# Design review: a minibinder against TssE

The binder covered a mixed surface on TssE, a type VI secretion system baseplate subunit from Neisseriaceae. The site combined a helical stretch, hydrophobic strand residues and loops with accessible backbone.

Target sequence: MDAALYEKLTGFYSDGLPLDGLPDGFQLVRSVLDNIQRILNSRSGSLKHLPDYGIPDLSMVYKNLPSSAHDLRYFMRKTLLKYEPRLRNLDIRLTESKDNIMVLCYQLECEIENAGAVVIDTYFMPEGTVSVKRSRA

The starting design was a 67-residue minibinder that met this surface with its second and third helices.

Starting sequence: SPEMEKKFARYYRKIKRLGKEGKIPELQELMQEVYAEFQAANAKDKIGFAFLMKAIIRALFKMEEQQ

Co-folded model of the target and the binder:
Amino acid sequence: MDAALYEKLTGFYSDGLPLDGLPDGFQLVRSVLDNIQRILNSRSGSLKHLPDYGIPDLSMVYKNLPSSAHDLRYFMRKTLLKYEPRLRNLDIRLTESKDNIMVLCYQLECEIENAGAVVIDTYFMPEGTVSVKRSRA
Amino acid sequence: SPEMEKKFARYYRKIKRLGKEGKIPELQELMQEVYAEFQAANAKDKIGFAFLMKAIIRALFKMEEQQ
């Protein structure tokens, strides 16, 4: 909280005042990635007051492939754009990982408000956990 | 174990055959079997069942591309 407020007050001339020693772009992208990971590891319907927070149960996705992978892409896009408002121009593609334990992979191509274009890899494990990383260059 | 290696090989051959024959519902049914086995397996065998799940997924998407 204080870092965000302090940055707004000091503005972009804080070239002599690095807030907490991290560039604003790094902090922002890390914050967005962390939130995306929280959302994708939540199951829709588990929060009664936010029934569309998260994604469908992965066991149901795996049982209904291949069409469910396209449905999952749609649900990911909807929940991410609603619950991570710093995302813009989000496009999600089904991709393949060389790792044998990552059963579904999606690549998120987007812009993060005030941080520019970012590519994000998401890895879905058989047990239902999701790992989120900024894609390698 | 030799018994589990034989089981993985049988599953893999079935995946390949069903993929060649374009049998989507049968591959979906096989996914349910393999996923149940994955959930029940010990840590070592989970890796093998995860590989089979990925092979089923690849087969399902390959058949989708051909339509």
């Amino acid at each position: 909280m204080d870092a965000a407020l302090y940055e707004k007050l000091t503005g972009f001339y804080s070239d002599g005042l690095p807030l907490d020693g991290l560039p604003d772009g790094f902090q922002l992208v890390r914050s967005v990635l962390d939130n995306i990971q929280r959302i994708l590891n939540s199951r829709s319907g588990s929060l009664k007051h936010l029934p569309d927070y998260g994604i469908p149960d992965l066991s149901m996705v795996y049982k209904n492939l291949p069409s469910s992978a396209h449905d999952l892409r749609y649900f990911m896009r909807k929940t991410l754009l609603k619950y991570e408002p710093r995302l813009r121009n989000l496009d999600i593609r089904l991709t393949e990982s060389k790792d044998n334990i990552m059963v579904l992979c999606y690549q998120l191509e987007c812009e993060i408000e005030n941080a520019g274009a970012v590519v994000i890899d998401t890895y879905f494990m058989p047990e239902g956990t999701v790992s989120v990383k900024r894609s390698r260059a | 174990s030799p018994e589990m290696e034989k089981k993985f090989a049988r599953y893999y051959r079935k995946i390949k055959r069903l993929g060649k024959e374009g049998k989507i519902p049968e591959l979906q049914e096989l996914m349910q079997e393999v996923y149940a086995e994955f959930q029940a397996a010990n840590a070592k065998d989970k890796i093998g069942f995860a590989f089979l799940m990925k092979a089923i997924i690849r087969a399902l998407f390959k058949m989708e591309e051909q339509q």

Nothing was measured at the bench, and all structures and outcomes were computed. Each step mutated the incumbent, the best design up to that point, and was compared with it.

## Step 1: Q28W

Binder Q28, on helix 2, hydrogen-bonded to the backbone of target L65. The Q28W variant was predicted to perform far worse than the incumbent. It had no reliable pose, but the bulky indole probably could not reproduce the amide's close approach to the backbone.

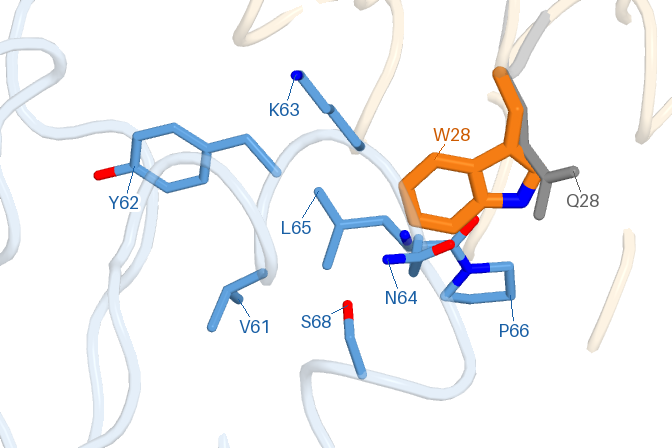
Q28W overlaid on the earlier pose, with the old side chain gray, the new one orange and target residues, including K63, N64 and L65, blue. Here and below, any dashes link polar atoms that lie close in one sampled model; the text follows the consensus of the predictions, so the two can differ.

## Step 2: M31G

Binder M31, on helix 2, only grazed target Y62 and L65. The predicted call for glycine was reduced binding. The complex was uncertain, and such light contacts explained little; glycine may have destabilized the helix.

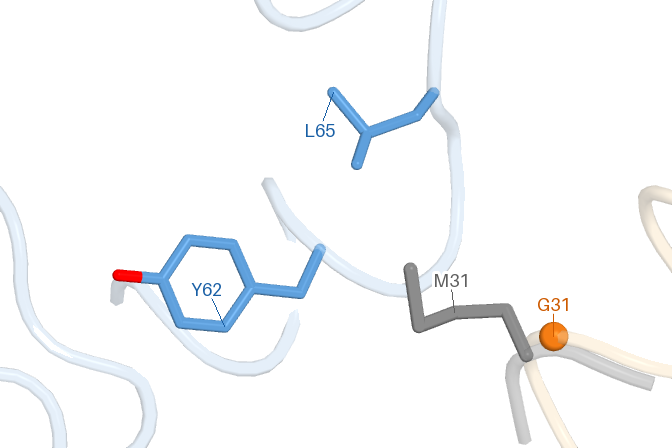
M31G beside target Y62 and L65.

## Step 3: Q28F

Phenylalanine replaced binder Q28, the hydrogen-bond partner of target L65. Predicted affinity was severely compromised. No dependable pose emerged, and as with tryptophan, a large hydrophobic ring seemed ill suited to a polar backbone site.

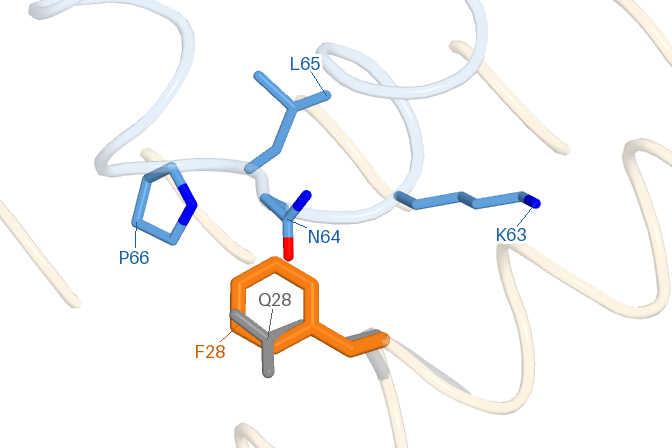
Q28F overlaid on the earlier pose near target K63, N64 and L65.

## Step 4: K54L

Binder K54, on helix 3, hydrogen-bonded to the backbone of target S97, D99 and M102 and lay against N100. The change to leucine seemed to hurt modelled binding badly. The variant could not be placed with confidence, plausibly because leucine lacked both the reach and the amino group to engage that loop.

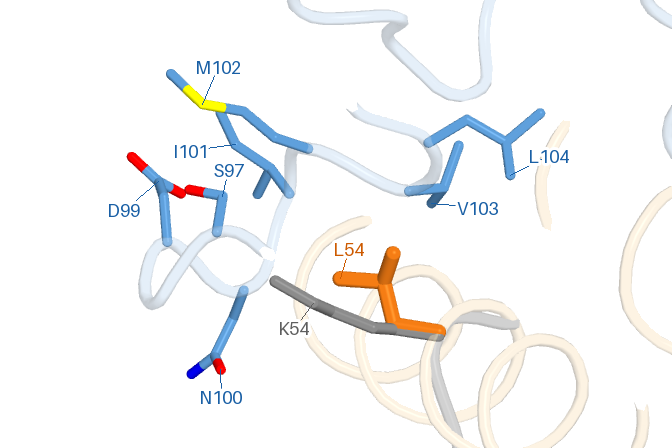
K54L overlaid on the earlier pose near target S97, D99, N100 and M102.

## Step 5: K54E

Glutamate reversed the charge of binder K54 at the same target loop. This yielded a much looser predicted binder, with no settled pose. Taken with leucine, the result suggested that the loop's carbonyls needed a hydrogen-bond donor, ideally a positive one.

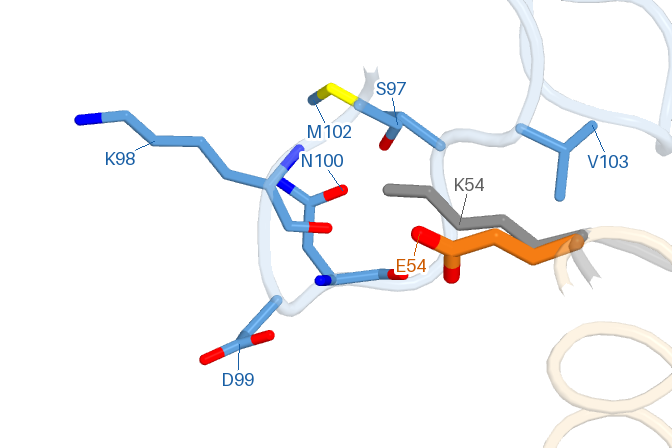
K54E beside target S97, D99 and M102.

## Step 6: Q28H

Histidine took the place of binder Q28 at the backbone of target L65. The variant performed better in the prediction and became the incumbent.

H28 kept that hydrogen bond, added one to the backbone of target K63 and rested against K63 and N64, while binder L60 lost contact with target P66. Smaller and more polar than the earlier rings, imidazole probably fitted while still donating to the backbone.

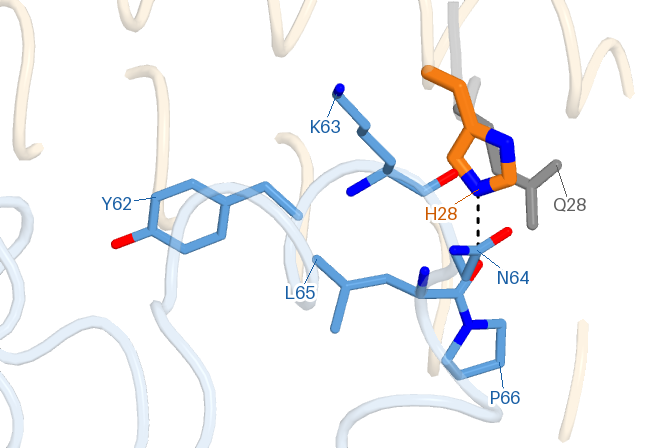
Q28H beside target K63, N64 and L65.

## Step 7: Y35H and F38R

On binder helix 2, Y35 lay against target S59 and Y62, and F38 against target P126. With histidine and arginine in their places, the predicted call was sharply reduced binding. The pose was unreliable. Making both aromatic contacts more polar may have weakened packing, though neither mutation was isolated.

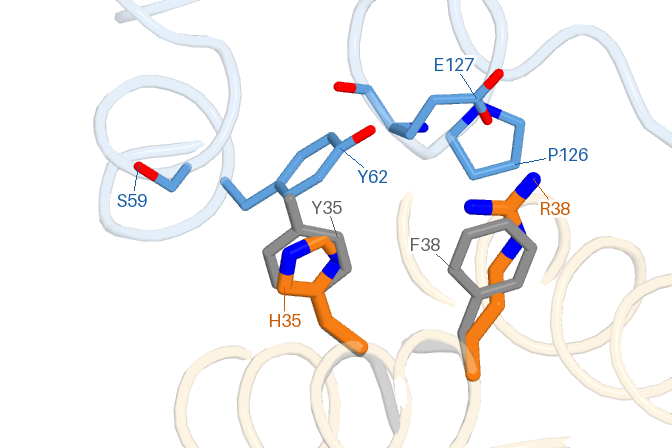
Y35H and F38R overlaid on the earlier pose near target S59, Y62, P126 and E127.

## Step 8: Y35N and I57S

Binder Y35 touched target S59 and Y62, while I57, on binder helix 3, touched target L65 and V103. Introduced together, asparagine and serine greatly compromised predicted affinity. No trustworthy complex formed. The smaller polar residues probably covered less hydrophobic surface, but their effects could not be separated.

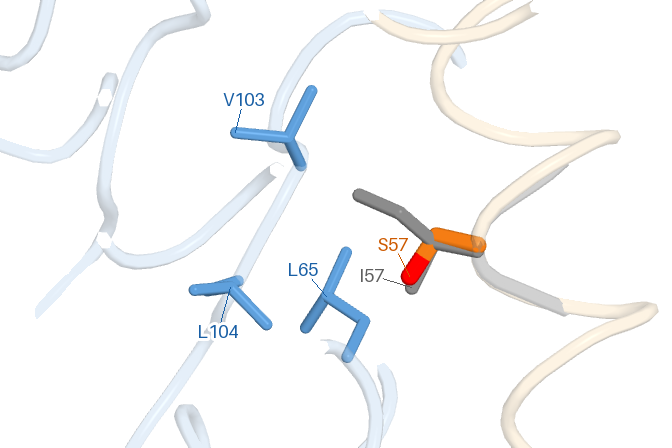
I57S overlaid on the earlier pose near target L65, V103 and L104.

## Step 9: H28Y and F38H

Binder H28 bonded to the backbone of target K63 and L65, and binder F38 met target P126. The paired change to tyrosine and histidine seemed to hurt predicted binding severely. Placement was uncertain. Tyrosine fitted the pattern of large rings faring poorly at position 28, although F38H may also have contributed.

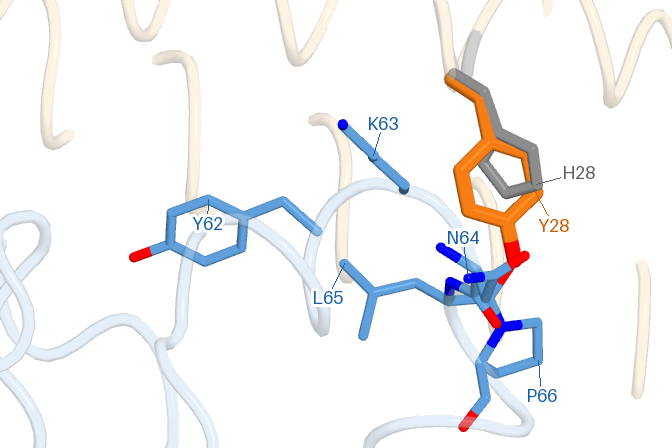
H28Y overlaid on the earlier pose near target K63, N64 and L65.

## Step 10: L60A

Binder L60, on helix 3, rested on target L65. Trimming it to alanine yielded a much looser binder in the model.

A60 touched target P66 instead. Binder M31 switched from target Y62 to L65, and binder H28 and M53 gained target P66 and V103, respectively. However, H28 lost its hydrogen bond to target L65, and binder Y35 lost target S59. The binder seemed to have shifted at the expense of helix 2's existing contacts.

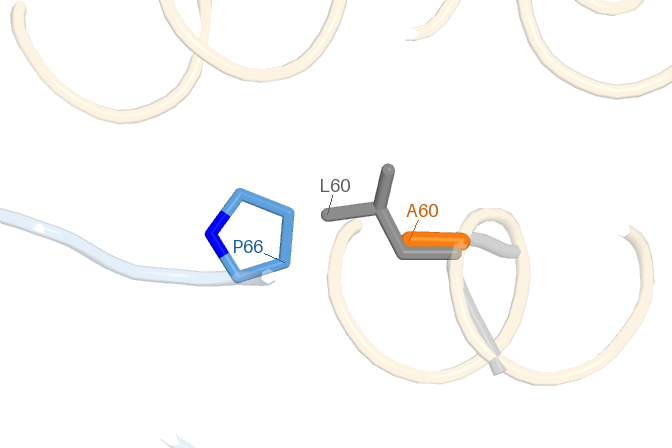
L60A beside target P66, with the old binder overlaid on the new pose.

## Step 11: M31Q and I47V

Binder M31 contacted target Y62 in the incumbent, while I47, on binder helix 3, just brushed target I101. The variant with glutamine and valine was predicted to perform far worse. It lacked a credible pose. A polar amide may have suited the target's aromatic ring poorly, but the valine's share was unknown.

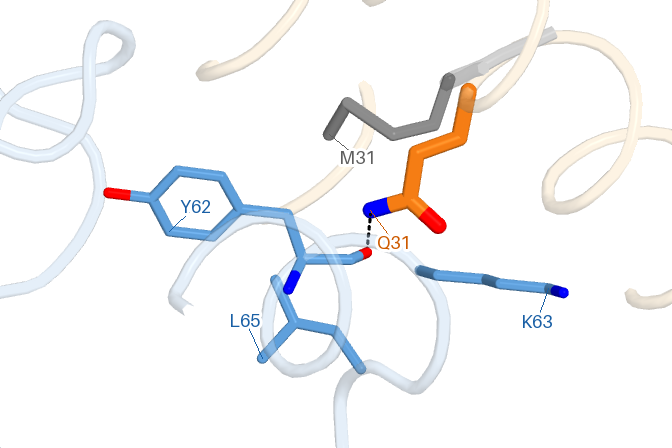
M31Q beside target Y62, K63 and L65.

## Step 12: I57K

Lysine replaced binder I57 against target L65 and V103. The predicted call was a large loss of binding. No pose was convincing, and burying a charge among hydrophobic residues was the likely penalty.

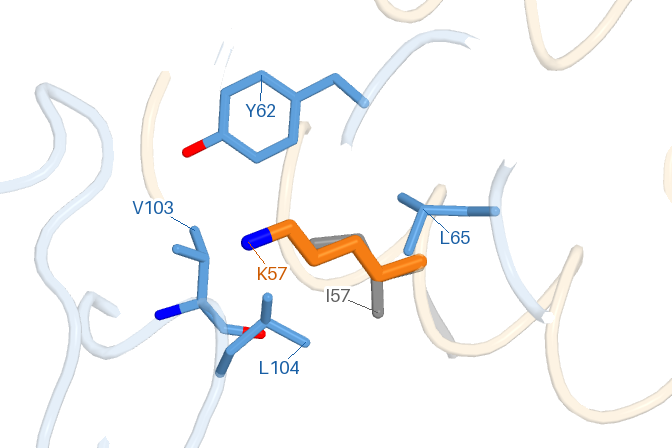
I57K overlaid on the earlier pose near target L65, V103 and L104.

## Step 13: F61Y

Binder F61, on helix 3, sat against target P66, A69 and L94. Tyrosine there gave a badly compromised predicted affinity. The ring kept the same partners, so the contacts did not explain the drop. Its hydroxyl may have been buried without a hydrogen-bond partner.

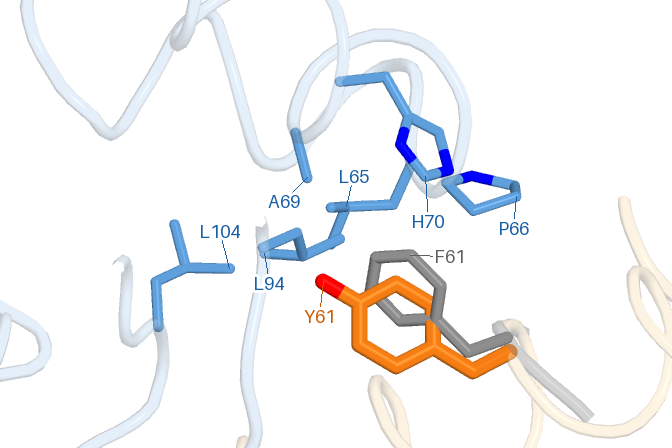
F61Y beside target P66, A69 and L94.

## Step 14: H28Q and Y35K

Binder H28, bonded to the backbone of target K63 and L65, reverted to glutamine, and binder Y35, against target S59 and Y62, became lysine. The combination seemed to hurt computed binding greatly. The pose was unresolved. Glutamine had supported a pose in the starting design, which cast suspicion on the lost tyrosine ring without isolating it.

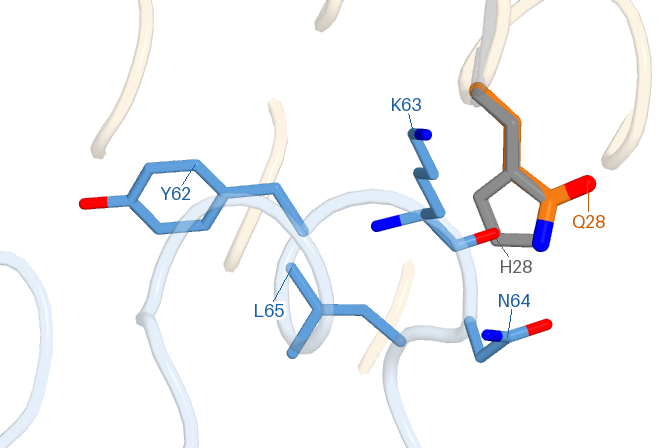
H28Q overlaid on the earlier pose near target K63, N64 and L65.

## Step 15: Q32M

Binder Q32, on helix 2, leaned on target K63. Methionine there yielded a tighter predicted binder, and the new incumbent carried both H28 and M32.

M32 kept target K63 and also reached Y62. Its flexible, nonpolar side chain probably suited the aromatic ring and the lysine's aliphatic stem better than an amide did.

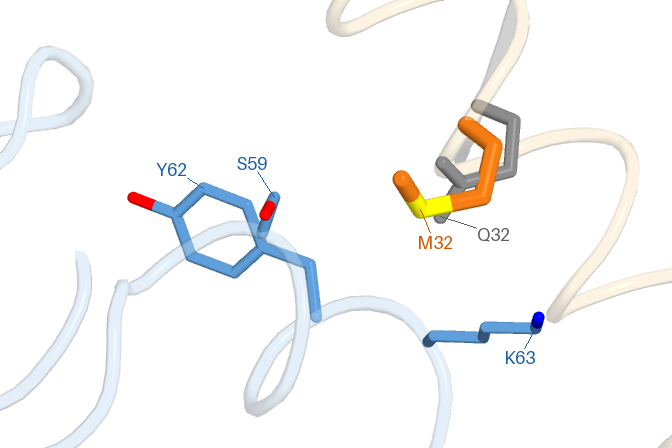
Q32M beside target S59, Y62 and K63.

## Step 16: I57F

Phenylalanine replaced binder I57 at target L65 and V103. The variant performed far worse than the incumbent in the prediction. F57 kept those neighbors and added target L104, so lost contacts were no explanation. The rigid ring may have crowded a space better matched to isoleucine.

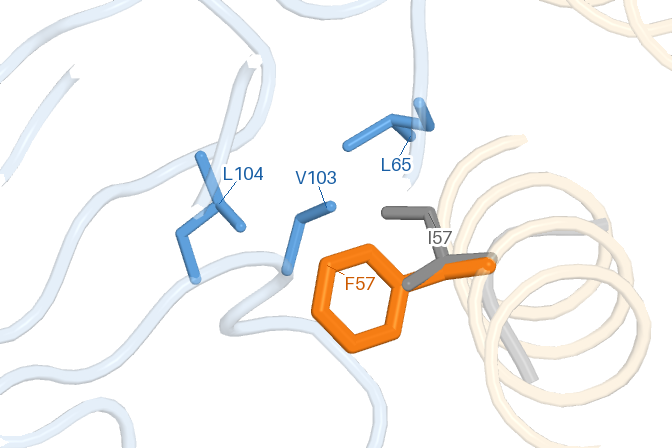
I57F beside target L65, V103 and L104.

## Step 17: H28Q and L60A

Binder H28, bonded to the backbone of target K63 and L65, became glutamine, and binder L60, against target L65, became alanine. The predicted call was enhanced binding, and both mutations joined M32 in the incumbent.

Q28 gave up the bond to target K63 but kept the one to L65 and still touched K63 and N64. A60 met target P66. Binder M31, I57 and F61 gained target L65, L104 and H70, respectively.

L60A had fared very poorly alongside H28 and Q32, where the L65 hydrogen bond was lost. Flexible glutamine may have preserved that bond while alanine let the helices settle differently. M32 was also new since that step, so no single residue could take the credit.

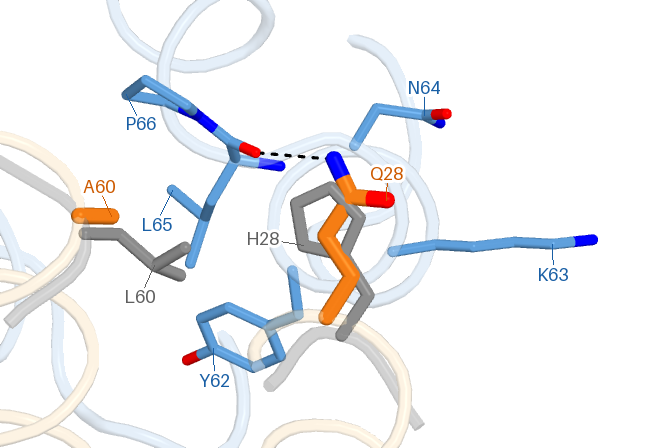
H28Q and L60A beside target K63, N64, L65 and P66.

## Step 18: Q28F and I57V

Binder Q28 bonded to the backbone of target L65, and binder I57 touched target L65, V103 and L104. Phenylalanine and valine together left predicted affinity heavily compromised. No firm pose was found. Q28F had been very damaging alone and was the likelier cause, leaving valine's effect unknown.

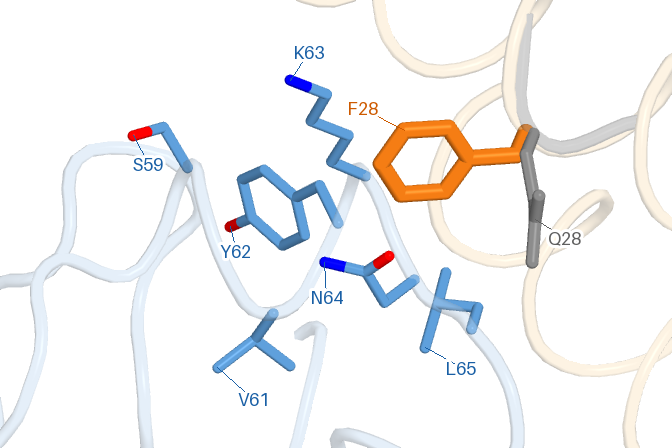
Q28F overlaid on the earlier pose near target K63, N64 and L65.

## Step 19: M32R

Binder M32 lay across target Y62 and K63. The change to arginine seemed to hurt predicted binding severely. The model could not place this variant reliably. Unlike glutamine or methionine, arginine brought a positive charge that target K63 may have repelled.

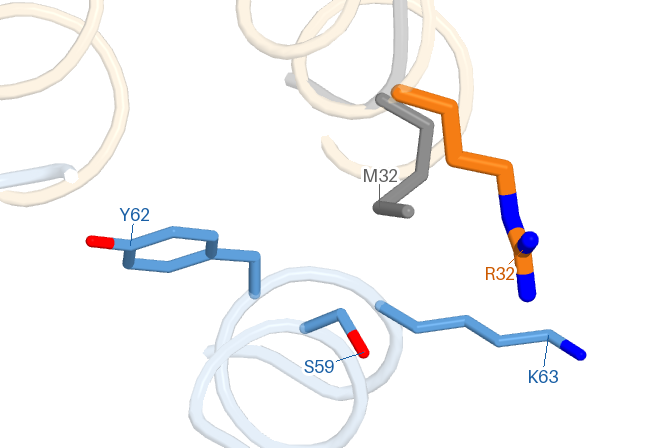
M32R overlaid on the earlier pose near target S59, Y62 and K63.

## The resulting design: Q32M and L60A

The best design was the incumbent from step 17. It differed from the start by Q32M and L60A, position 28 having returned to glutamine. It ranked far above the start, and its predicted interface was confident.

Final sequence: SPEMEKKFARYYRKIKRLGKEGKIPELQELMMEVYAEFQAANAKDKIGFAFLMKAIIRAAFKMEEQQ

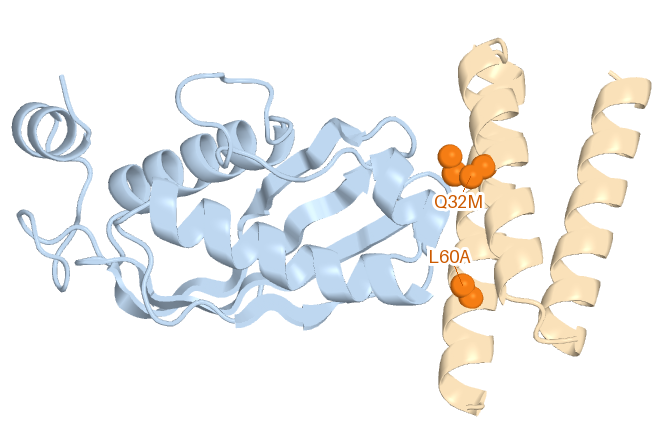
The final complex, with the target pale blue, the binder pale orange and the side chains changed by Q32M and L60A as orange spheres.

## What the predictions favored

The predictions favored hydrogen-bond donors facing the target's backbone. Binder K54 served the loop from target S97 to M102, and neither leucine nor glutamate could replace it. Binder position 28 suited glutamine or histidine at target L65, depending on context, and disfavored larger rings.

Hydrophobic contacts appeared to need a close fit. On binder helix 3, the preferred residues were I57 against target L65, V103 and L104, and F61 against target P66, A69 and L94. On binder helix 2, M31, M32 and Y35 gathered around target Y62, and F38 covered target P126, although Y35 and F38 were mutated only in pairs. The salt bridge from binder R58 to target E96 and the hydrogen bond from binder E64 to target H70 were retained but never probed.

The predictions argued against glycine at binder position 31, positive charge at 32 or 57, an aromatic ring at 57 and an added hydroxyl at 61. They favored alanine at 60 only in the company of Q28 and M32, so those residues were best treated as a set.